The target is a PspA-associated domain-containing protein from Thermoleophilia, and the sequence here may be just one domain of it. Its binding site combines helices, strands and loops, with hydrophobic side chains lying among acidic ones. The binder is a nanobody of 112 residues.

Target sequence: MIVRVLGEGQFRLDDTVFNGANAIDERLQAAVEANDAAAFDAALNELVALITDQGERVPDAEIVQSDAIVPGTGTSLEEIHSLLADDGLIPG

Starting nanobody: EVQLVESGGGLVQAGGSLRLSCVASGIFSGLAIAAWYRQPPGNERDWVATIAGGTTKYADSVKGRFTVSRDNAKNTLYLQMNSLEPEDTATYYCWDYFQQIWGQGTLVTVSS

Modelled complex:
Amino acid sequence: MIVRVLGEGQFRLDDTVFNGANAIDERLQAAVEANDAAAFDAALNELVALITDQGERVPDAEIVQSDAIVPGTGTSLEEIHSLLADDGLIPG
Amino acid sequence: EVQLVESGGGLVQAGGSLRLSCVASGIFSGLAIAAWYRQPPGNERDWVATIAGGTTKYADSVKGRFTVSRDNAKNTLYLQMNSLEPEDTATYYCWDYFQQIWGQGTLVTVSS
């Protein structure tokens, strides 16, 4: 599986790293549902760290399509709620 | 690869109801933060509704008639559309915030 971490690049995940990332993603989703900003930040940081530390970096010269995207650690629930306050989410 | 598939569109008479579904196939927060858009024939894509956890928001044109909801256990987003009007005729798209992707759309036609 190839994952793009925004601001970091593309990483190839083996089954072990993928299963670890999926478990953290479940926590990230629960934090969104609970509107828990601290849990969201913690889970996102852990997810990015797992992928960047344990994934195999795909060099930029290698042109491959990503299977999924992970937001960078600068993303917060507060930013998402601010987008909701304007007129819904902006695609892109 | 993450994909979104909308379903539930069709032909309905004015005053009727439809329930649209959007199923995410994949991982990484599928549809936890998501939206519905619609594109009327010959027009641009318009925002309809957004859901983020327990928070929902609607375009003025659909408030009180449409309800967005999500089934966390099934990675499924819903749009319940009641009191449909001919102006609601459009292709309806779901959109996932984290993956930045669109579904392929489901056509809703409301006849008078």

Every structure here is a computed model, and computation rather than measurement also decides whether a mutation strengthens, weakens or maintains binding. Residues are numbered sequentially along each chain, without an antibody numbering scheme.

At the outset, the nanobody's CDR1 loop lays Ile27 against the target's Met1 and Phe18, and Phe28 across a patch that includes the target's Ala21, Asp25 and Ala68. In CDR3, Phe98 meets the target's Val32, Phe40 and Pro71. Each candidate mutates the working design, meaning the best nanobody so far, and is compared with it.

Is Ile33→Leu/Tyr97→Ala predicted to raise binding? It is. In CDR1, Ile33 touches the target's Val32 and Ile80; leucine keeps both and adds Leu77 and Leu84. In CDR3, Tyr97 lies against the target's Ile80 and Leu89, whereas the small alanine touches Leu84. Removing the ring may let leucine settle among these hydrophobic helix residues, but the whole nanobody shifts and the two mutations arrive together, so neither can take the credit alone. Both enter the working design.

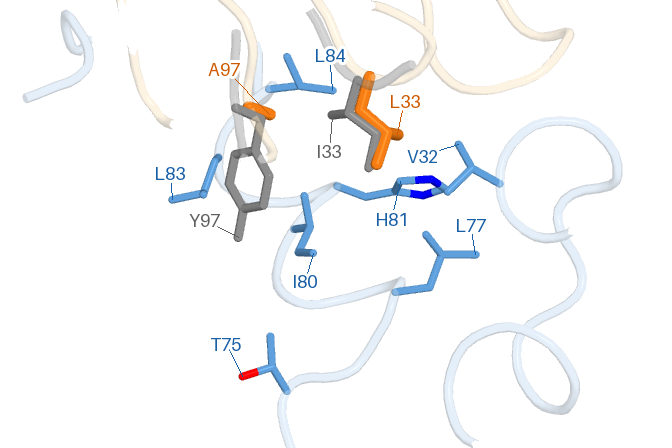
Ile33→Leu/Tyr97→Ala is shown near the target's Val32, Leu77, Ile80 and Leu84, with old side chains gray, new ones orange and target residues blue. The close-ups each come from a single predicted structure, whose polar contacts are dashed; some don't hold up in repeat predictions, and the text doesn't count them.

Does Phe28→Tyr/Leu33→Asp cost us any predicted binding? Yes, binding is lost, and the nanobody docks differently. Phe28 rests on the target's Val3, Asp25, Leu47, Ala68 and Val70, but tyrosine finds no lasting contact. Asp33 leaves leucine's hydrophobic patch, touching the target's Leu6 and hydrogen-bonding to the Gly7 backbone instead. Burying a charge in that patch would be costly, though the tyrosine may share the blame.

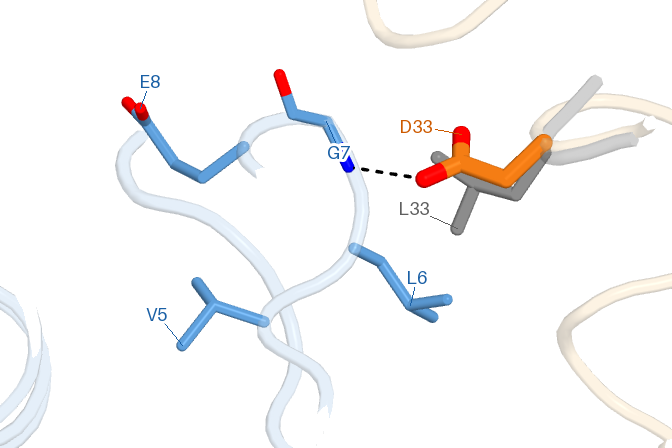
Leu33→Asp is shown beside the target's Val5, Leu6, Gly7 and Glu8, with the old binder laid onto the new pose.

Is Ala32→Ile deleterious to modelled binding? Yes, it is. This CDR1 alanine touches only the target's Val32, while isoleucine also reaches Gln29 and Glu33. Meanwhile the nanobody's Ile27 loses the target's Met1 and Phe18. The extra bulk may lever the loop out of place, trading hydrophobic packing for contact with polar residues. Alanine stays.

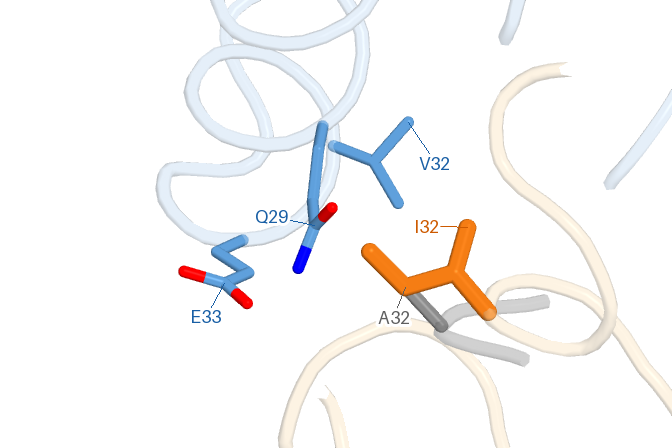
Ala32→Ile is shown with the target's Gln29, Val32 and Glu33.

If Gln99→Arg were adopted, would it be worth keeping for binding? Yes, predicted binding improves with it. The CDR3 glutamine touches the target's Ala68 and Ile69 and hydrogen-bonds to the Ile69 backbone; arginine keeps only the packing against Ile69. Elsewhere, the nanobody's Phe28 gains the target's Asn22, and its Arg45 gains the target's Ile90. A positive charge may suit this acidic target, but Arg99 forms no salt bridge, so that remains a guess. Arg99 joins the working design.

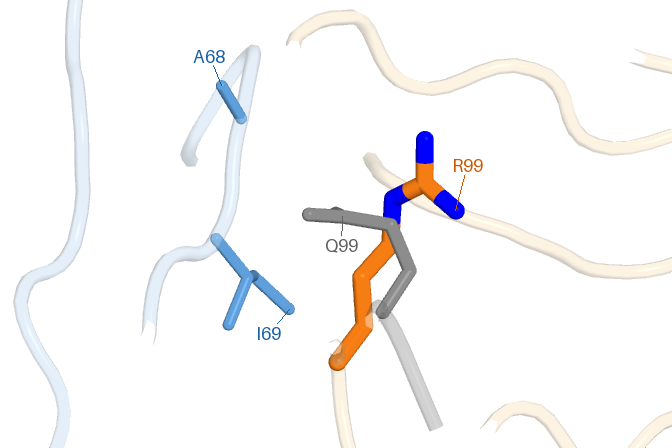
Gln99→Arg is shown with the target's Ala68 and Ile69.

What does Phe98→Trp do to predicted affinity? It lowers it sharply. Phe98 sits among the target's Phe40, Val70 and Pro71, a hydrophobic setting well suited to a phenyl ring. With tryptophan, the complex can no longer be modelled reliably. The double ring may be too large for the space, although there are no trustworthy new contacts to confirm it.

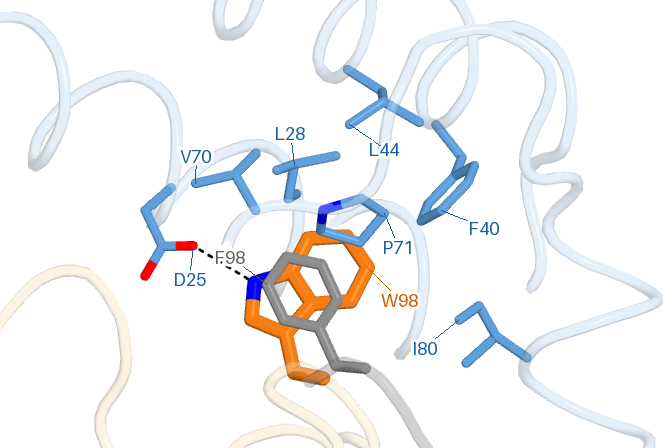
Phe98→Trp is shown with target residues including Leu28, Phe40, Leu44, Val70 and Pro71.

Is Arg99→Lys/Gln100→Glu expected to raise binding? No, it lowers it greatly and leaves the docking uncertain. In the working design, Arg99 lies on the target's Ile69 and Gln100 on its Leu6. Lysine preserves the positive charge, while glutamate brings a negative one next to a hydrophobic residue on an acidic protein. That makes glutamate a plausible culprit, but the two effects cannot be separated.

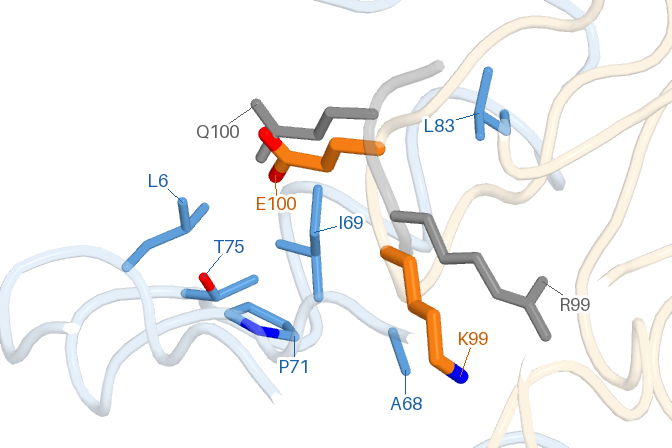
Arg99→Lys/Gln100→Glu is shown near the target's Leu6, Ala68, Ile69 and Leu83.

Does Leu33→Ile/Thr55→Ser cost anything in computed binding? Yes, a great deal. Isoleucine keeps the target's Val32, Ile80 and Leu84 but loses Leu77. At position 55, in CDR2, neither threonine nor serine stays in touch with the target. Suspicion therefore falls on position 33, where isoleucine branches closer to the backbone than leucine, though this pair alone cannot settle the matter.

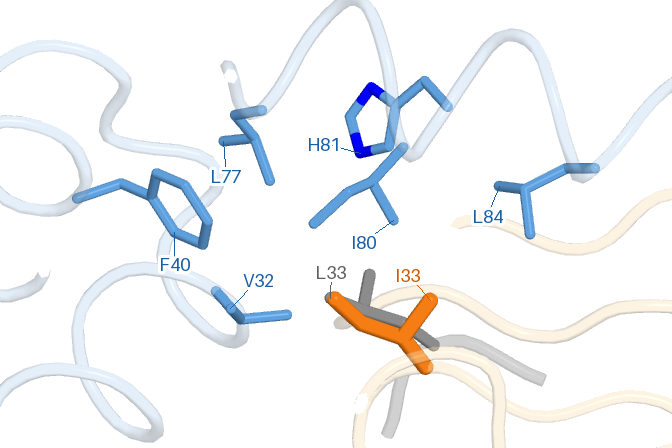
Leu33→Ile is shown with target residues including Val32, Leu77, Ile80 and Leu84.

Is Ser29→Tyr deleterious to predicted binding? No, it is advantageous. This CDR1 serine hydrogen-bonds to the target's Asp25 through both its backbone and its side chain, and tyrosine keeps only the backbone bond. The contacts do not explain the gain; perhaps the ring shields the nearby helix surface or steadies the loop. Tyr29 is carried forward alongside Leu33, Ala97 and Arg99.

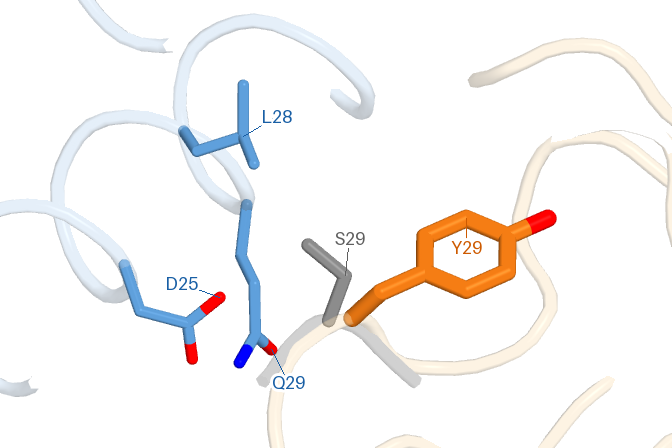
Ser29→Tyr is shown with the target's Asp25, Leu28 and Gln29.

Would Phe28→Ile be worth keeping for binding purposes? No, predicted binding declines steeply. Phe28 now spans the target's Phe18, Ala21, Asn22, Asp25 and Ala68, and isoleucine retains only the last two. A new contact between the nanobody's Tyr29 and the target's Gln29 does not compensate. Hydrophobicity alone seems insufficient here, where a broad, flat ring can bridge from helix to strand.

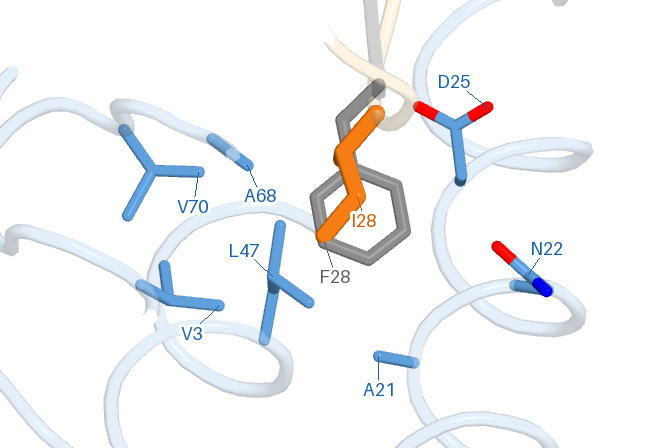
Phe28→Ile is shown with target residues including Ala21, Asn22, Asp25 and Ala68.

What does Gly26→Trp do to computed affinity? It reduces it greatly. The CDR1 glycine only grazes the target's Asp67, while tryptophan lies against Ala68. However, the nanobody's Ile27 loses its backbone hydrogen bond with the target's Asp67, and its Glu1 loses both a salt bridge to the target's Arg4 and a hydrogen bond to the Ser66 backbone. The bulky ring may push this edge of the interface apart.

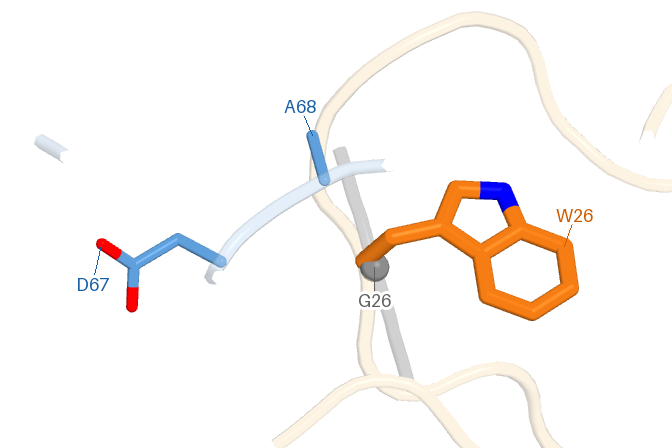
Gly26→Trp is shown with the target's Asp67 and Ala68.

Is Gly26→Thr predicted to raise binding? No, it lowers it, though less than tryptophan does. Threonine forms its own hydrogen bond to the backbone of the target's Asp67, but the nanobody's Ile27 again loses its bond there, along with its packing on the target's Ala68. Since two very different side chains break the same bond, the loop probably depends on glycine's small size or backbone freedom.

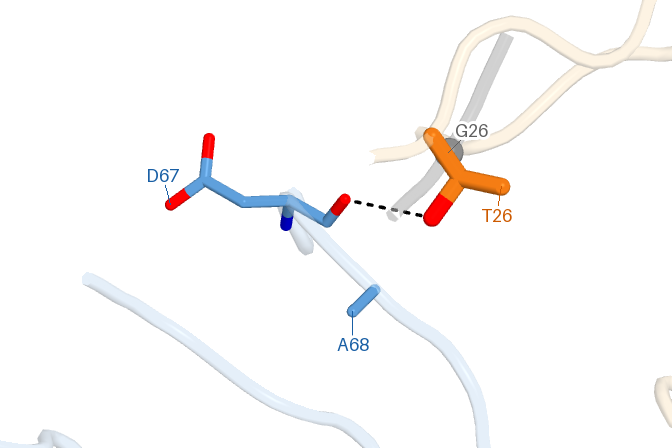
Gly26→Thr is shown with the target's Asp67 and Ala68.

Does Phe28→Ile/Ile51→Pro cost us predicted binding? Yes, heavily. This time Ile28 holds the target's Phe18, Ala21, Asp25 and Ala68, missing only Asn22. In CDR2, Ile51 brushes the target's Leu84, and proline makes no consistent contact. Proline could distort the local backbone, but Phe28→Ile already fares very poorly alone, so its share is unknown.

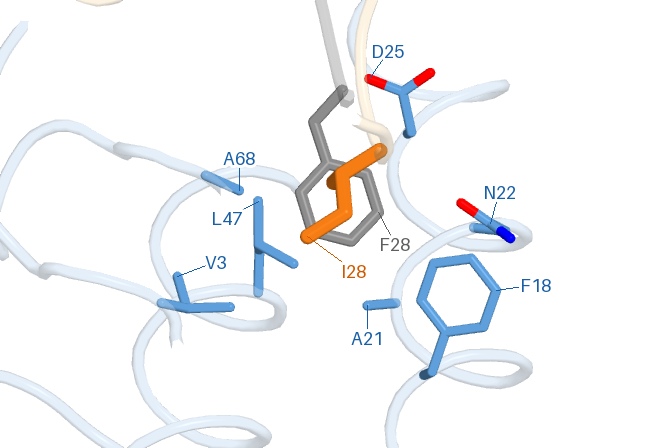
Phe28→Ile is shown with target residues including Phe18, Ala21, Asn22, Asp25 and Ala68.

Is Leu33→Ile on its own deleterious in the model? Yes, severely. Leu33 now nestles among the target's Val32, Phe40, Leu77, Ile80 and Leu84, whereas isoleucine yields no dependable arrangement of the complex. Here the mutation is isolated from Thr55→Ser. The two side chains are isomers, so the preference for leucine is probably a matter of shape.

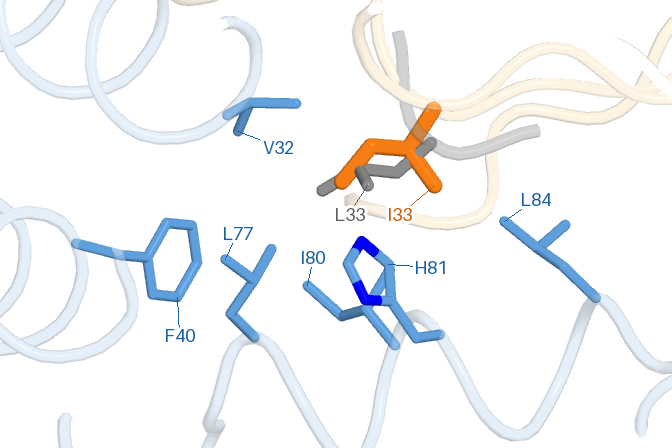
Leu33→Ile is shown with the target's Val32, Phe40, Leu77, Ile80, His81 and Leu84.

If Tyr29→Phe were adopted, would it be worth keeping? Not especially; predicted binding barely changes. Phenylalanine preserves the backbone hydrogen bond to the target's Asp25 and adds packing against Leu28, Gln29, Val32 and Phe40, while the nanobody's Glu1 loses its salt bridge to the target's Arg4. The tyrosine hydroxyl appears dispensable, and the extra contacts bring no net gain. The working design keeps Tyr29.

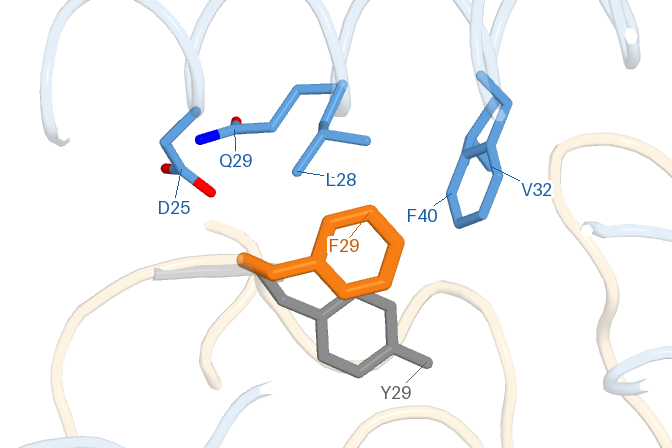
Tyr29→Phe is shown with the target's Asp25, Leu28, Gln29, Val32 and Phe40.

What does Gly54→Tyr do to predicted affinity? It lowers it substantially. This CDR2 glycine scarcely meets the target's Glu33, and tyrosine presses against it. Farther away, the nanobody's Phe98 loses the target's Leu44, and its Glu1 loses its links to the target's Arg4 and Ser66. A ring on an acidic side chain may offer little while tilting the nanobody away from better contacts.

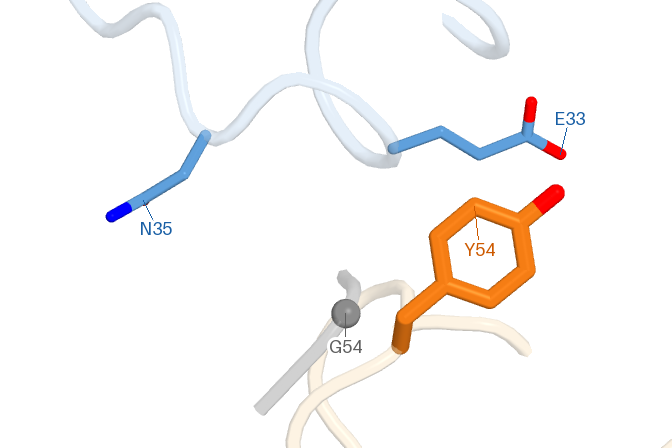
Gly54→Tyr is shown with the target's Glu33 and Asn35.

Does Tyr29→Asn raise computed binding? It doesn't; binding falls a long way. Asparagine keeps the backbone bond to the target's Asp25 and both touches and hydrogen-bonds to Gln29. Yet the nanobody's Leu33 loses the target's Phe40, and its Phe98 loses the target's Leu44. With serine and asparagine both behind the aromatic residues, a ring at position 29 may help seat the neighbouring hydrophobic side chains.

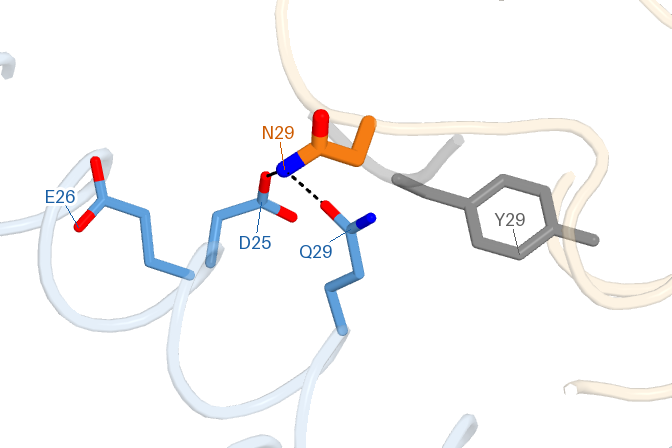
Tyr29→Asn is shown with the target's Asp25, Glu26 and Gln29.

Does Ile27→Leu/Thr55→Ser cost anything in modelled binding? Yes, much is lost. Leu27 keeps the target's Met1 and Phe18 and the backbone bond with Asp67, but gives up Ala68. Position 55 remains clear of the target with either residue, and the nanobody's Gln100 loses the target's Leu83. Isoleucine may fit better at position 27, but these small changes hardly account for so large a drop, and neither mutation is tested alone.

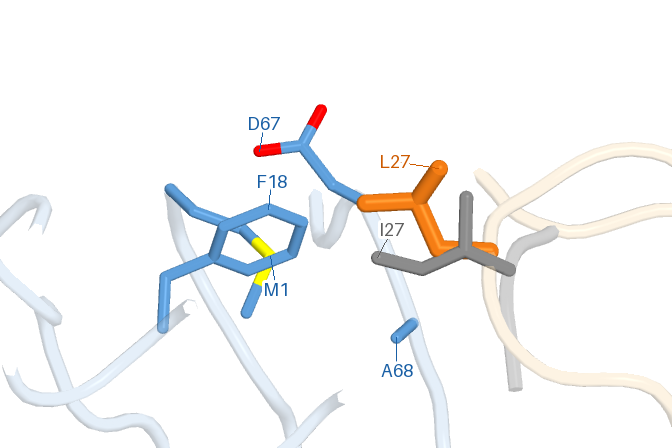
Ile27→Leu is shown with the target's Met1, Phe18, Asp67 and Ala68.

Is Arg99→Tyr deleterious to expected binding? Yes, strongly. Where arginine simply lies on the target's Ile69, tyrosine hydrogen-bonds to Asp25, packs against Asp25 and Val70, and forms a backbone bond with Ile69. In exchange, the nanobody's Val2 loses the target's Ile69, and its Glu1 loses the target's Arg4 and Ser66. The richer local contacts do not explain the decline; losing the positive charge or displacing the nanobody's N-terminus might.

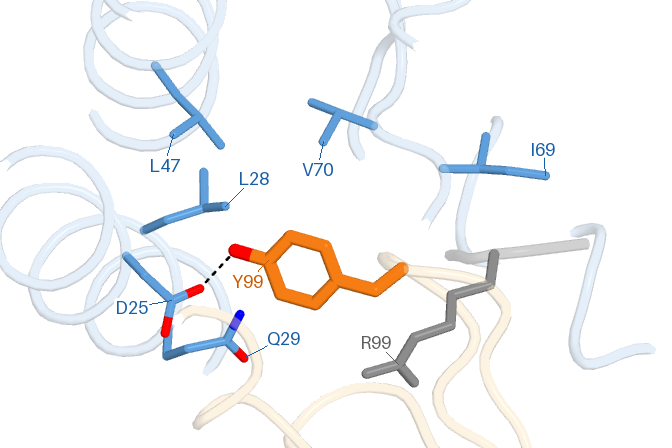
Arg99→Tyr is shown with target residues including Asp25, Ile69 and Val70.

Would Leu33→Phe/Gly54→Asp be worth adopting for binding? No, predicted binding drops sharply, and no credible docking emerges. Phenylalanine may overfill the hydrophobic pocket that holds Leu33, while aspartate places a negative charge where Gly54 skims the target's Glu33. Crowding, repulsion or both could be responsible.

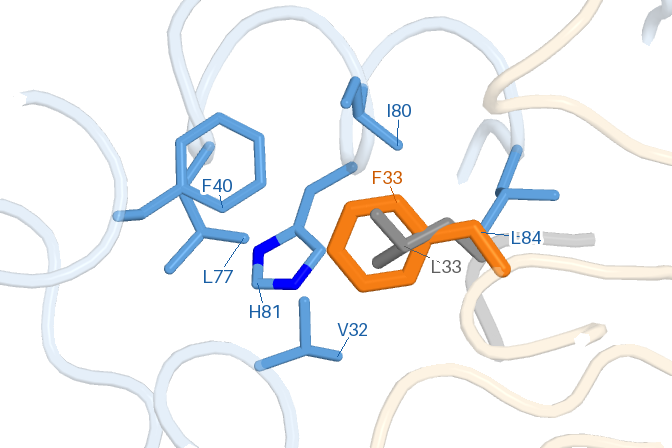
Leu33→Phe is shown with target residues including Val32, Phe40, Leu77, Ile80 and Leu84.

The best design overall carries Ser29→Tyr/Ile33→Leu/Tyr97→Ala/Gln99→Arg. It is predicted to bind far better than the starting nanobody, and its interface is modelled with confidence.

Final nanobody: EVQLVESGGGLVQAGGSLRLSCVASGIFYGLALAAWYRQPPGNERDWVATIAGGTTKYADSVKGRFTVSRDNAKNTLYLQMNSLEPEDTATYYCWDAFRQIWGQGTLVTVSS

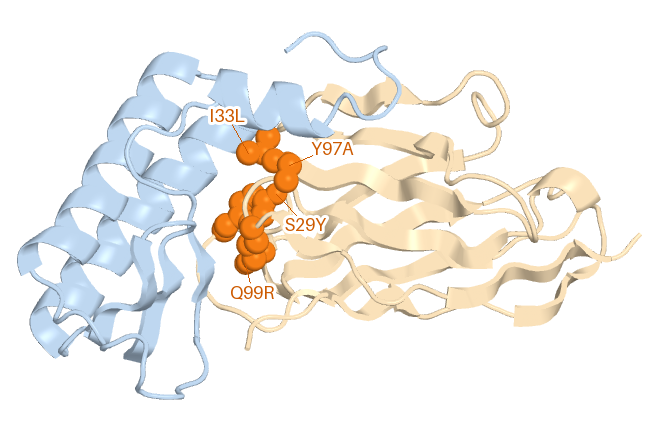
The whole final complex is shown with the target pale blue, the binder pale orange and the side chains that differ from the start as orange spheres.

For this target, the predictions favor closely fitted hydrophobic side chains at three binder positions. Leu33 fills the pocket formed by the target's Val32, Phe40, Leu77, Ile80 and Leu84. Phe98 lies among the target's Leu28, Phe40, Leu44, Val70 and Pro71, and Phe28 bridges from the target's Phe18 to its Ala68. Shape seems to matter as much as hydrophobicity, since isoleucine at 28 or 33 and tryptophan at 98 all fare very poorly.

Around these, the models prefer tyrosine or phenylalanine at binder position 29 and arginine at 99. Ile27, with its backbone bond to the target's Asp67, and the small Ala97 are worth retaining, although neither is tested in isolation. The predictions argue against enlarging the binder's Gly26, Ala32 or Gly54 and, less firmly because they come only in paired mutations, against acidic residues at 33, 54 or 100. They also warn against valuing a new contact for its own sake: several mutations gain one locally while packing or a backbone bond elsewhere gives way.